# Nanobody substitutions against the CARD14 PDZ domain

The target is the PDZ domain of human caspase recruitment domain-containing protein 14 (CARD14).

Target sequence: QVTMLAFQGDALLEQISVIGGNLTGIFIHRVTPGSAADQMALRPGTQIVMVDYEASEPLFKAVLEDTTLEEAVGLLRRVDGFCCLSVKVNT

Starting nanobody, numbered sequentially along the chain: QVQLVESGGGLVQAGGSLRLSCAASGYGFRIQNAGWFRQAPGKEREGVAAMNVDVGRALYADSVKGRFTISRDKGKNTVYLQMDSLKPEDTATYYCAARSPDDEVPGYAHWGQGTQVTVSS

Backbone model:
Amino acid sequence: QVTMLAFQGDALLEQISVIGGNLTGIFIHRVTPGSAADQMALRPGTQIVMVDYEASEPLFKAVLEDTTLEEAVGLLRRVDGFCCLSVKVNT
Amino acid sequence: QVQLVESGGGLVQAGGSLRLSCAASGYGFRIQNAGWFRQAPGKEREGVAAMNVDVGRALYADSVKGRFTISRDKGKNTVYLQMDSLKPEDTATYYCAARSPDDEVPGYAHWGQGTQVTVSS
């Protein structure tokens, strides 16, 4: 089951770290306590399936289910300002 | 059970204004974080604005900055979206989403059914 959240995505990779890749999916490894990500209840093990943000270009969506870890980190590093994540909330 | 009910949508000419409301109900439920999302036919749902209700901090997608204002009334457990200077590209179904301190899932656990906003040229 997928849900969405919107939050301040500035310096997103200071708020979260990720693991996975290579057709396994991208999962949160750590969440910085007190960050916007923490306040929205992102936790280790939460899967990020899509990130949706505005950069210097028009709206950009990045689907992370089939990326390498390096590709996912590169995409997440681009996040600036208001962002939306689509996350999987399986138990 | 928690219910979010949006209201205030409708048909408006370009340049006009609408105010959306999202009232939360449910014993013991208090909005901690809320967001407004929209979805136009054939497009994916996108975030519009978000608010940390406890602090009053608002965030906006660049496409609506300066035109839309998210606000809250903590006493009524309600959030609002004031939409000014509306454009045809704002046409969409608008959804309210919310979470409480007691929700265990990431992000927004509760979503409204949506209210239609149509902006004609």

All structures and changes in binding described here are computed predictions, and none has been confirmed by measurement.

## R99Q+P106R

In the binder's CDR3, R99 rests against target M40 and P106 against target V89. If you tried R99Q+P106R, what would you anticipate for binding?

A predicted decline, so the starting design remains the current lead. Q99 only grazes target M40 and A41, and binder G107 loses its backbone hydrogen bond with M40. R106 bonds to the backbone of target A41 but lies against target R43, where repulsion between positive charges may offset that gain.

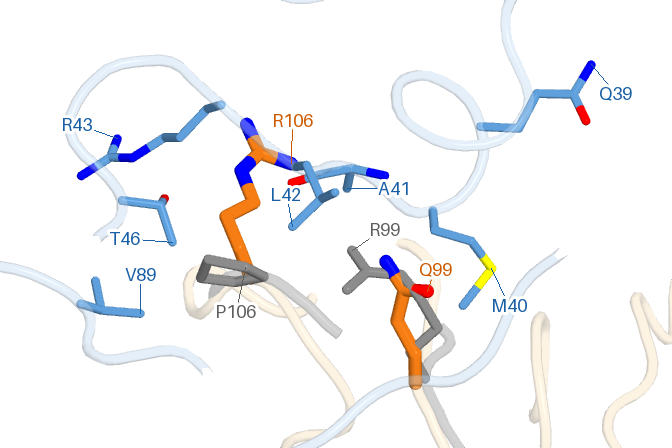
R99Q+P106R near target M40, A41, R43 and V89, with old side chains gray, new ones orange and target residues blue. The close-ups each come from a single predicted structure, whose polar contacts are dashed; the text goes by what most predictions agree on, which may be fewer bonds.

## L59Y+Y108F

L59 in CDR2 contacts target F7, Q8 and F82. Y108 in CDR3 lies on target L5 and M40 and hydrogen-bonds to the backbone of A6. What does L59Y+Y108F do to predicted affinity?

It raises it, and this variant becomes the current lead. Y59 keeps leucine's contacts and also reaches A36 and M40 in the target's helix. F108 gives up the A6 bond, but its backbone now bonds to T3 and M4 in the target's strand. Binder N33 and N52 gain bonds to the backbone of target Q39. Broader nonpolar contact and backbone pairing could both contribute.

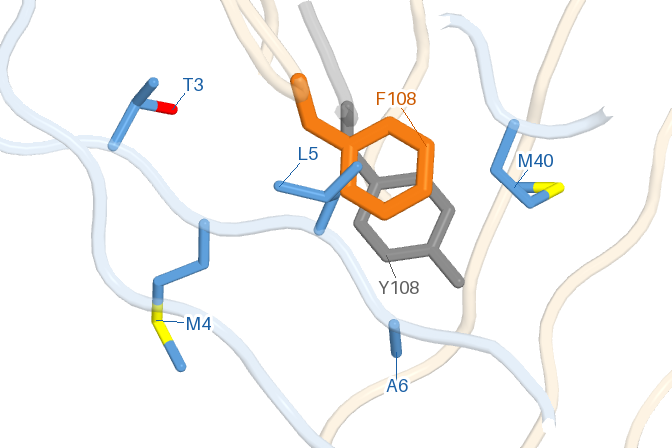
Y108F beside target T3, M4, L5, A6 and M40.

## G107W+F108I

In CDR3, G107 lightly touches target T3, M4, L5 and V87, while F108 pairs with the target's strand and covers L5 and M40. How would G107W+F108I change the modelled interaction?

It would weaken it greatly, and neither substitution is kept. No reliable bound arrangement emerges. Tryptophan may be too large for a spot that glycine occupies so close to the target, though losing the neighboring ring could also matter.

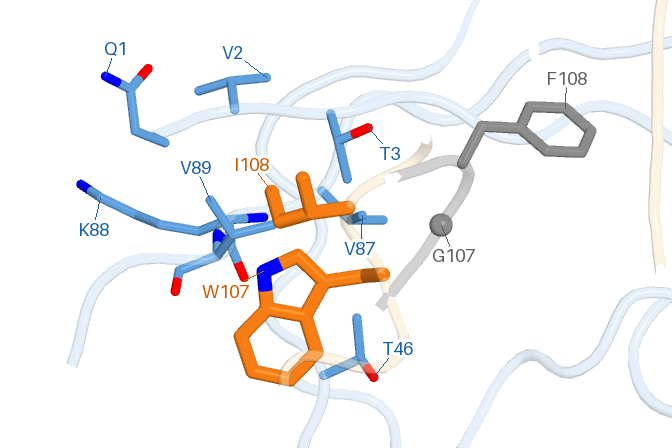
G107W+F108I laid onto the earlier design's pose, near target T3, T46, V87 and V89.

## R30S+F108Y

R30 in CDR1 has no consistent target contact, whereas F108 makes backbone bonds to target T3 and M4. What would you expect from R30S+F108Y?

Binding is predicted to decline, so the current lead stands. S30 likewise makes no lasting contact. Y108 recovers the bond to target A6 but loses those to T3 and M4, and binder N33 and N52 release the backbone of target Q39. The hydroxyl may shift the binder's seating, although an indirect effect of R30S cannot be excluded.

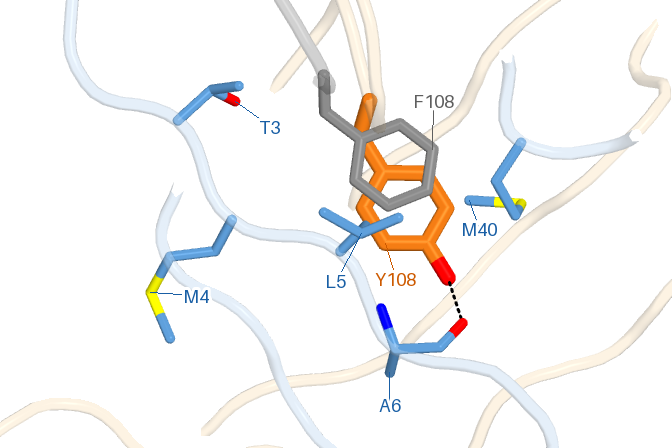
F108Y among target T3, M4, L5, A6 and M40.

## A50M+G107R

A50 in CDR2 sits against target A6 and F82, and G107 skims target T3, M4, L5 and V87. What does A50M+G107R do to the binder's predicted affinity?

It lowers it sharply, and the variant is set aside. The binder has no dependable placement on the target. Both substitutions put long side chains where very small residues approach the surface, so crowding at either site is plausible.

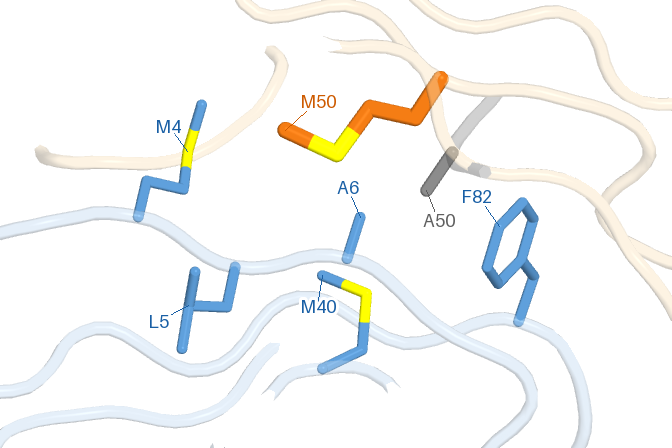
A50M near target L5, A6, M40 and F82.

## R57L+Y59F

In CDR2, R57 leans on target Q39, and Y59 spans target F7, Q8, A36, M40 and F82. How would R57L+Y59F change the interaction?

It is predicted to strengthen it, making this variant the current lead. L57 and F59 touch the same residues as their predecessors, so the contacts do not explain the gain. Shedding a charge and a hydroxyl may make it less costly to bury this largely nonpolar patch away from water.

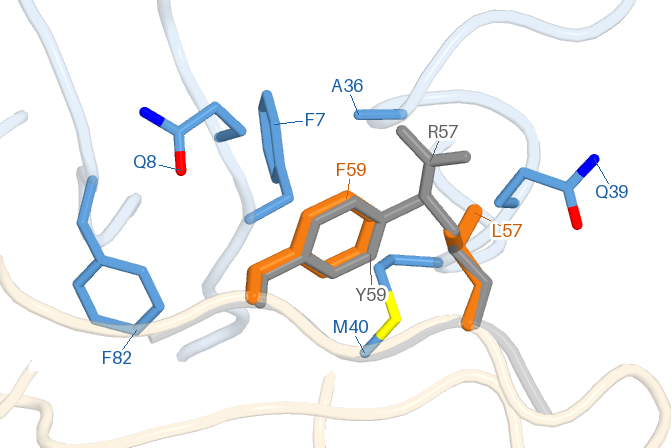
R57L+Y59F against target F7, Q8, A36, Q39, M40 and F82.

## N52W+G107S

N52 in CDR2 hydrogen-bonds to both the backbone and side chain of target Q39. G107 brushes target T3, M4 and L5. If you tried N52W+G107S, what would you anticipate?

A large predicted decline, leaving the current lead in place. The modelled complex is too uncertain to assign contacts. Tryptophan probably cannot reproduce the compact amide's bonds to Q39, and even serine may be too much at binder position 107.

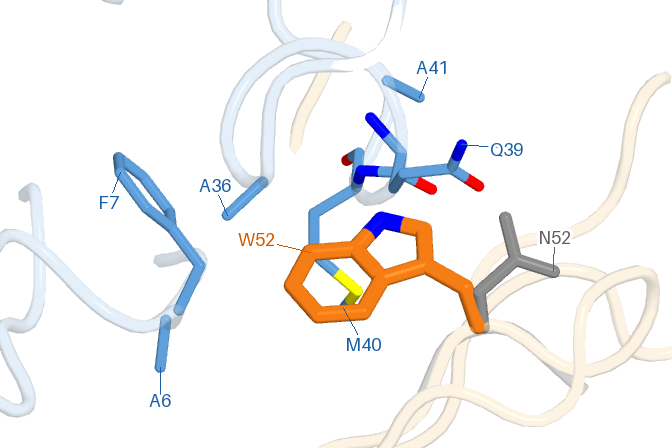
N52W laid onto the earlier design's pose, near target A36, Q39, M40 and A41.

## F59L+P106G

Binder F59 bridges the target's strands and helix, while P106 rests on target T46, V87 and V89. What does F59L+P106G do to affinity?

It is expected to lower it, so neither substitution is retained. L59 holds only target F7 and F82, and G106 makes just glancing contacts. Binder N52 also loses its bond to the side chain of target Q39. Reduced packing at the two sites is a likely cause.

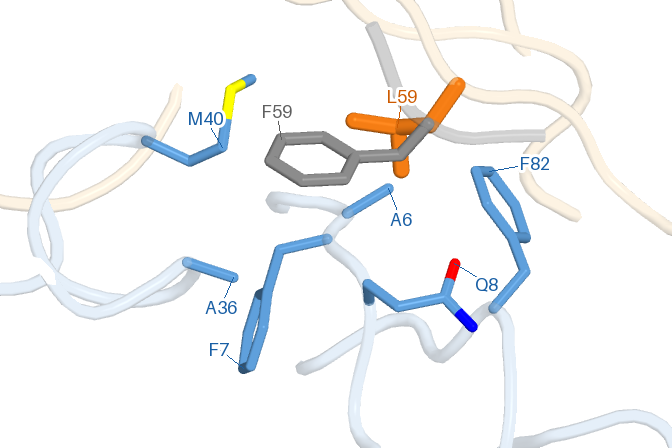
F59L near target F7, Q8, A36, M40 and F82.

## N52D+F108Y

Binder N52 bonds to target Q39 through its backbone and side chain, and F108 pairs with target T3 and M4. How would N52D+F108Y change the modelled interaction?

It would weaken it greatly, and the current lead stays. D52 keeps only the side-chain bond, probably because aspartate cannot donate hydrogen to a backbone carbonyl. Y108 again trades the strand pairing for a bond to target A6. Binder L57 slips off target Q39 and F59 off target F7, suggesting a wider disturbance.

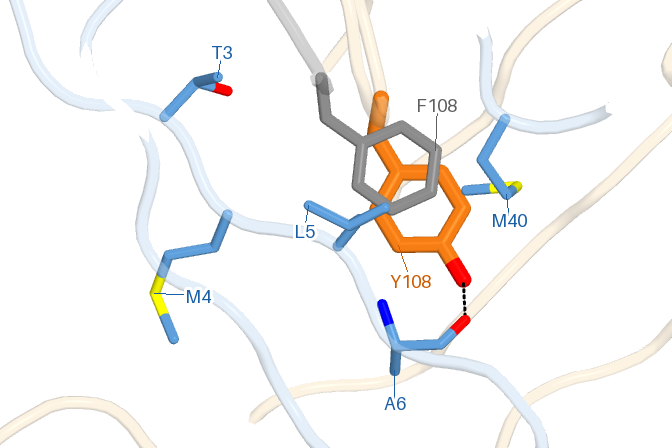
F108Y beside target T3, M4, L5, A6 and M40.

## F59L+F108Y

Binder F59 and F108 both touch target M40, with F59 extending to A36 and F108 bonding to T3 and M4. What would you anticipate from F59L+F108Y?

Essentially no predicted change, and the current lead is kept. L59 loses target A36 and M40, and Y108 loses the strand pairing while bonding to A6. However, binder framework residues F37 and R45 gain contacts with target L5, M4 and K61. These may compensate, though the contacts do not fully explain why substitutions seen separately in poorer variants are tolerated together.

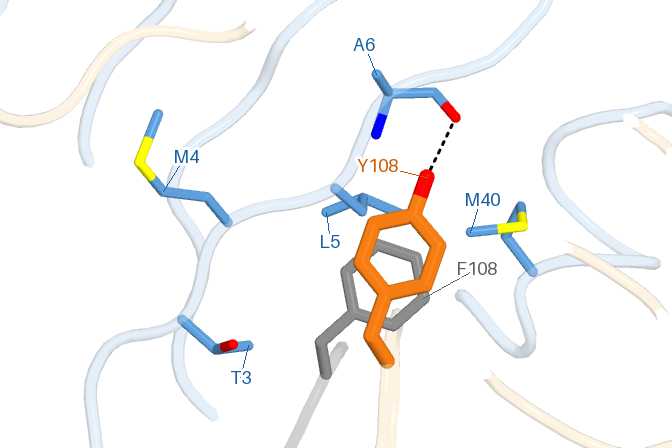
F108Y near target T3, M4, L5, A6 and M40.

## L57F+F59L

Binder L57 contacts target Q39, and F59 covers the neighboring patch from F7 to M40 and F82. What does L57F+F59L do to predicted affinity?

It lowers it substantially, and the variant is dropped. F57 finds no stable partner, while L59 falls short of target A36 and M40. Binder N33 loses its bond to target Q39, and framework E44 its salt bridge with target K61. Relocating the ring appears to loosen the hold on the helix.

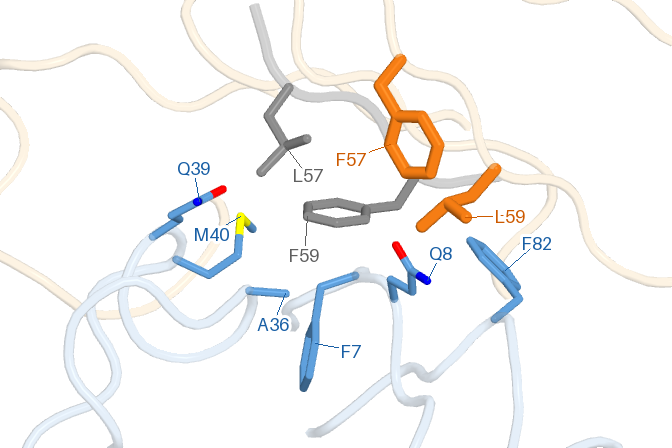
L57F+F59L near target F7, A36, Q39, M40 and F82.

## V105N+P106S

In CDR3, V105 touches target V89, and P106 lies on target T46, V87 and V89. How would V105N+P106S change the interaction?

It is predicted to strengthen it, and this variant becomes the current lead. N105 keeps V89 and bonds to the backbone of target N90. S106 nestles against target L42 and T46, bonding to T46 and the backbone of R43. Binder E104 also gains a backbone bond to R43. Small polar side chains seem to suit these target loops, which offer hydrogen-bonding partners that valine and proline side chains cannot use.

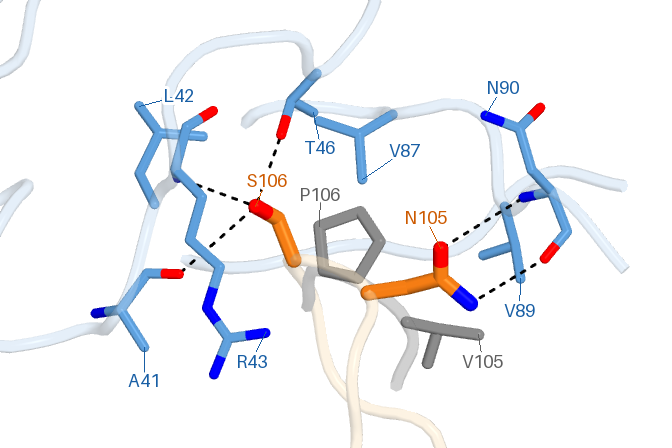
V105N+P106S among target L42, R43, T46, V89 and N90.

## A34G+G107S

A34 in CDR1 just reaches target M40, and G107 skims target T3, M4, L5 and V87. If you tried A34G+G107S, what would you expect?

A steep predicted decline, so both are discarded. The contacts hardly change, with S107 adding only a light touch on target V89, and they do not explain the result. Position 107 may need glycine's size or backbone freedom, while G34 could destabilize the binder's own structure.

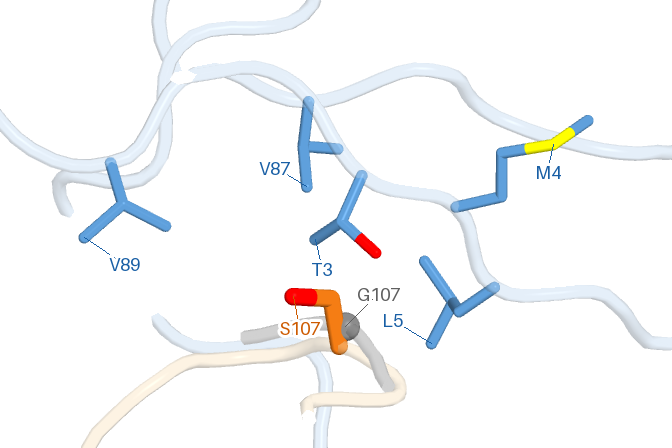
G107S near target T3, M4, L5, V87 and V89.

## N52D+S106G

Binder N52 hydrogen-bonds to target Q39, and S106 to target R43 and T46. What does N52D+S106G do to the binder's affinity?

It is predicted to lower it greatly, and the current lead stands. Both new residues merely graze the target. Binder L57 also loses target Q39, and E104 its bond to target R43. Removing polar anchors at the helix and loop together probably accounts for the drop.

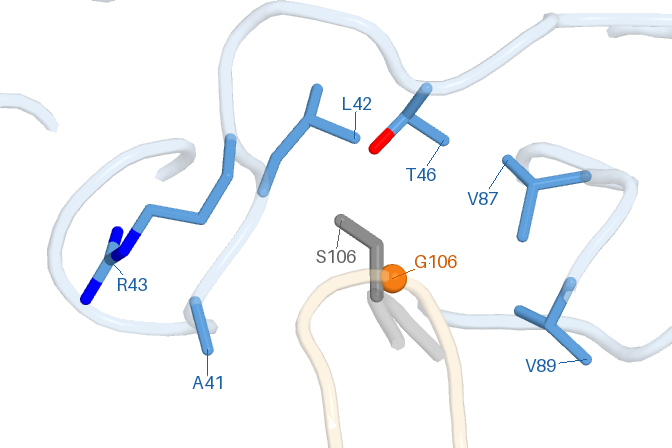
S106G near target A41, L42, R43 and T46.

## N33A+S106L

N33 in CDR1 rests on target M40 and bonds to the backbone of Q39. S106 bonds to target R43 and T46. How would N33A+S106L change the modelled interaction?

It would weaken it considerably, so neither is carried forward. A33 still touches M40, and L106 lies against target L42, R43 and T46, but their hydrogen bonds are gone. Binder E104 also loses its bond to R43. Nonpolar contact alone apparently cannot replace these polar links.

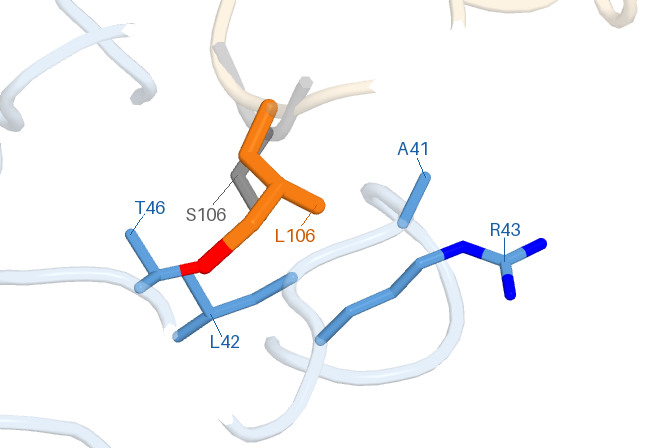
S106L against target A41, L42, R43 and T46.

## N33R+R99Y

Binder N33 engages target Q39 and M40, while R99 touches target A41 near the like-charged R43. What would you anticipate from N33R+R99Y?

A large predicted decline, and the current lead is unchanged. R33 preserves asparagine's contacts, and Y99 leaves the charge conflict behind and bonds to the backbone of target M40. The contacts therefore do not explain the loss. Fitting both bulky residues beside M40 may impose strain.

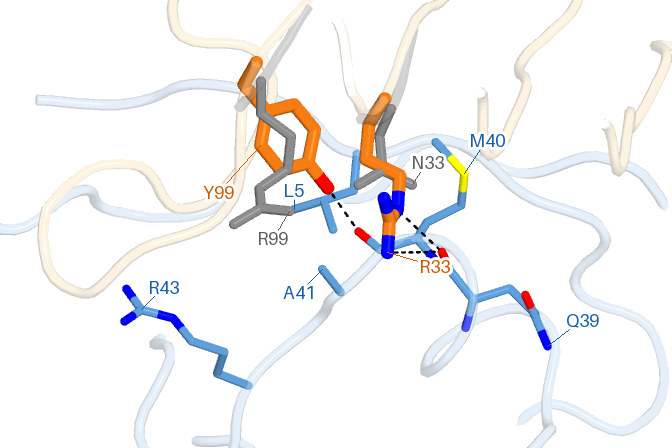
N33R+R99Y around target Q39, M40, A41 and R43.

## N52Y+R99W

Binder N52 holds target Q39 by hydrogen bonds, and R99 lies on target A41. What does N52Y+R99W do to predicted affinity?

It lowers it sharply, and the variant is rejected. No convincing bound structure is obtained. Large rings may crowd the end of the target's helix, and tyrosine is unlikely to match asparagine's bonding geometry.

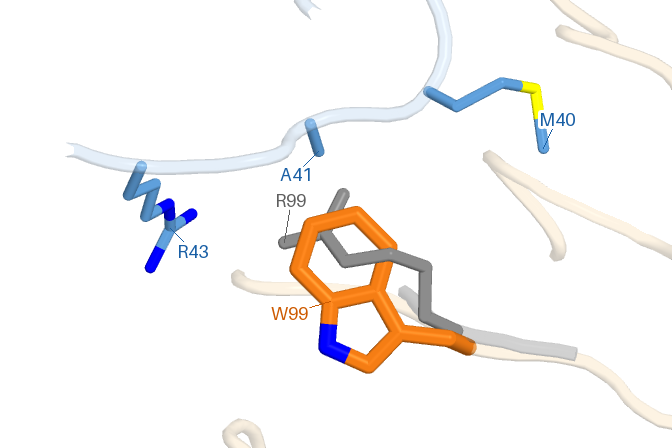
R99W laid onto the earlier design's pose, near target M40, A41 and R43.

## F59L+N105Q

Binder F59 reaches from the target's strands to its helix, and N105 touches target V89 and bonds to N90. How would F59L+N105Q change the interaction?

It is expected to weaken it, so the current lead remains. L59 retains only target F7 and F82, while binder N52 and L57 lose contacts with target Q39. The longer Q105 keeps V89 but exchanges the N90 bond for a backbone bond to target R43. Either rearrangement could be responsible.

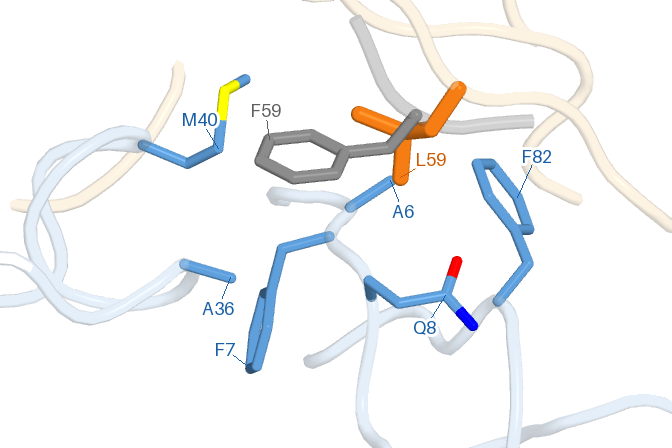
F59L beside target F7, Q8, A36, M40 and F82.

## F59L+R99N

Binder F59 covers target F7, Q8, A36, M40 and F82, and R99 contacts target A41 close to R43. If you tried F59L+R99N, what would you anticipate?

A large predicted decline, and neither substitution is kept. L59 again misses the helix, and binder N52 and L57 again lose contacts with target Q39. N99 removes the like-charge pairing but scarcely reaches A41. Any electrostatic relief seems outweighed by lost packing.

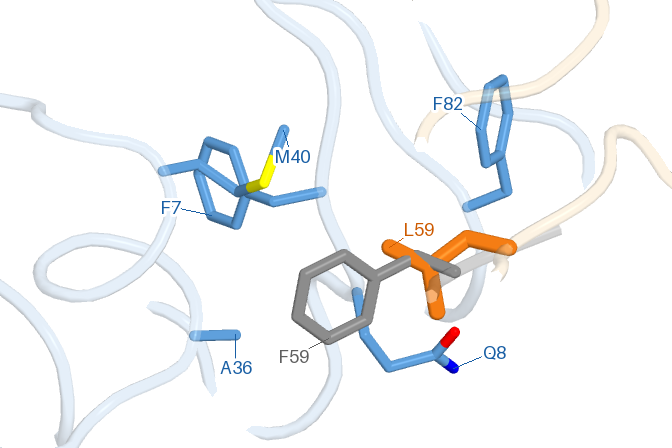
F59L near target F7, Q8, A36, M40 and F82.

## The best design and what this target favors

The best design carries R57L+L59F+V105N+P106S+Y108F. It is predicted to bind far better than the starting nanobody, with a confidently modelled interface.

Its sequence: QVQLVESGGGLVQAGGSLRLSCAASGYGFRIQNAGWFRQAPGKEREGVAAMNVDVGLAFYADSVKGRFTISRDKGKNTVYLQMDSLKPEDTATYYCAARSPDDENSGFAHWGQGTQVTVSS

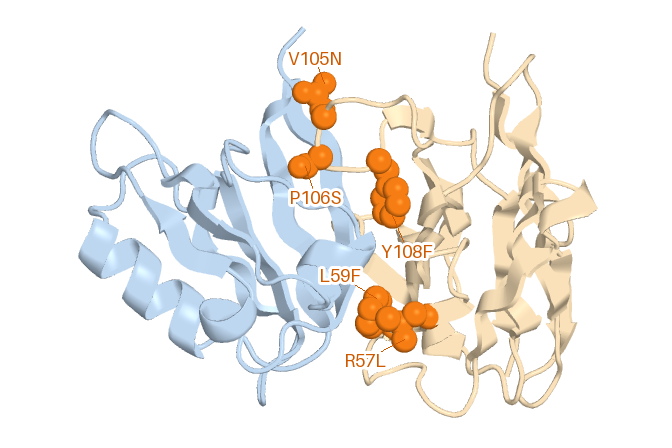
The whole final complex, with the target pale blue, the binder pale orange and side chains that differ from the start shown as orange spheres.

Because substitutions came in pairs, individual contributions remain inferences. The predictions favor phenylalanine at binder position 59, bridging target F7 and F82 to A36 and M40, and at 108, covering target L5 and M40 while its backbone bonds to T3 and M4. Leucine at 59 with tyrosine at 108 is tolerated as a pair but brings no gain.

At target Q39, the predictions favor hydrogen-bonding asparagines at binder positions 33 and 52, with leucine at 57 alongside. At the target's loops, they favor the small polar N105 and S106, bonding to target N90, R43 and T46. The binder's framework completes the interface, with F37 and W111 on target M4, E44 paired with target K61, and S63 bonded to target E54.

The predictions disfavor replacing binder G107, placing a charge or ring at 52, and putting glycine, leucine or arginine at 106. Added bulk at 33, 50 or 57 appears only in much poorer variants. Binder R99 is also best left alone despite its proximity to target R43, since every variant that replaces it is predicted to bind more weakly.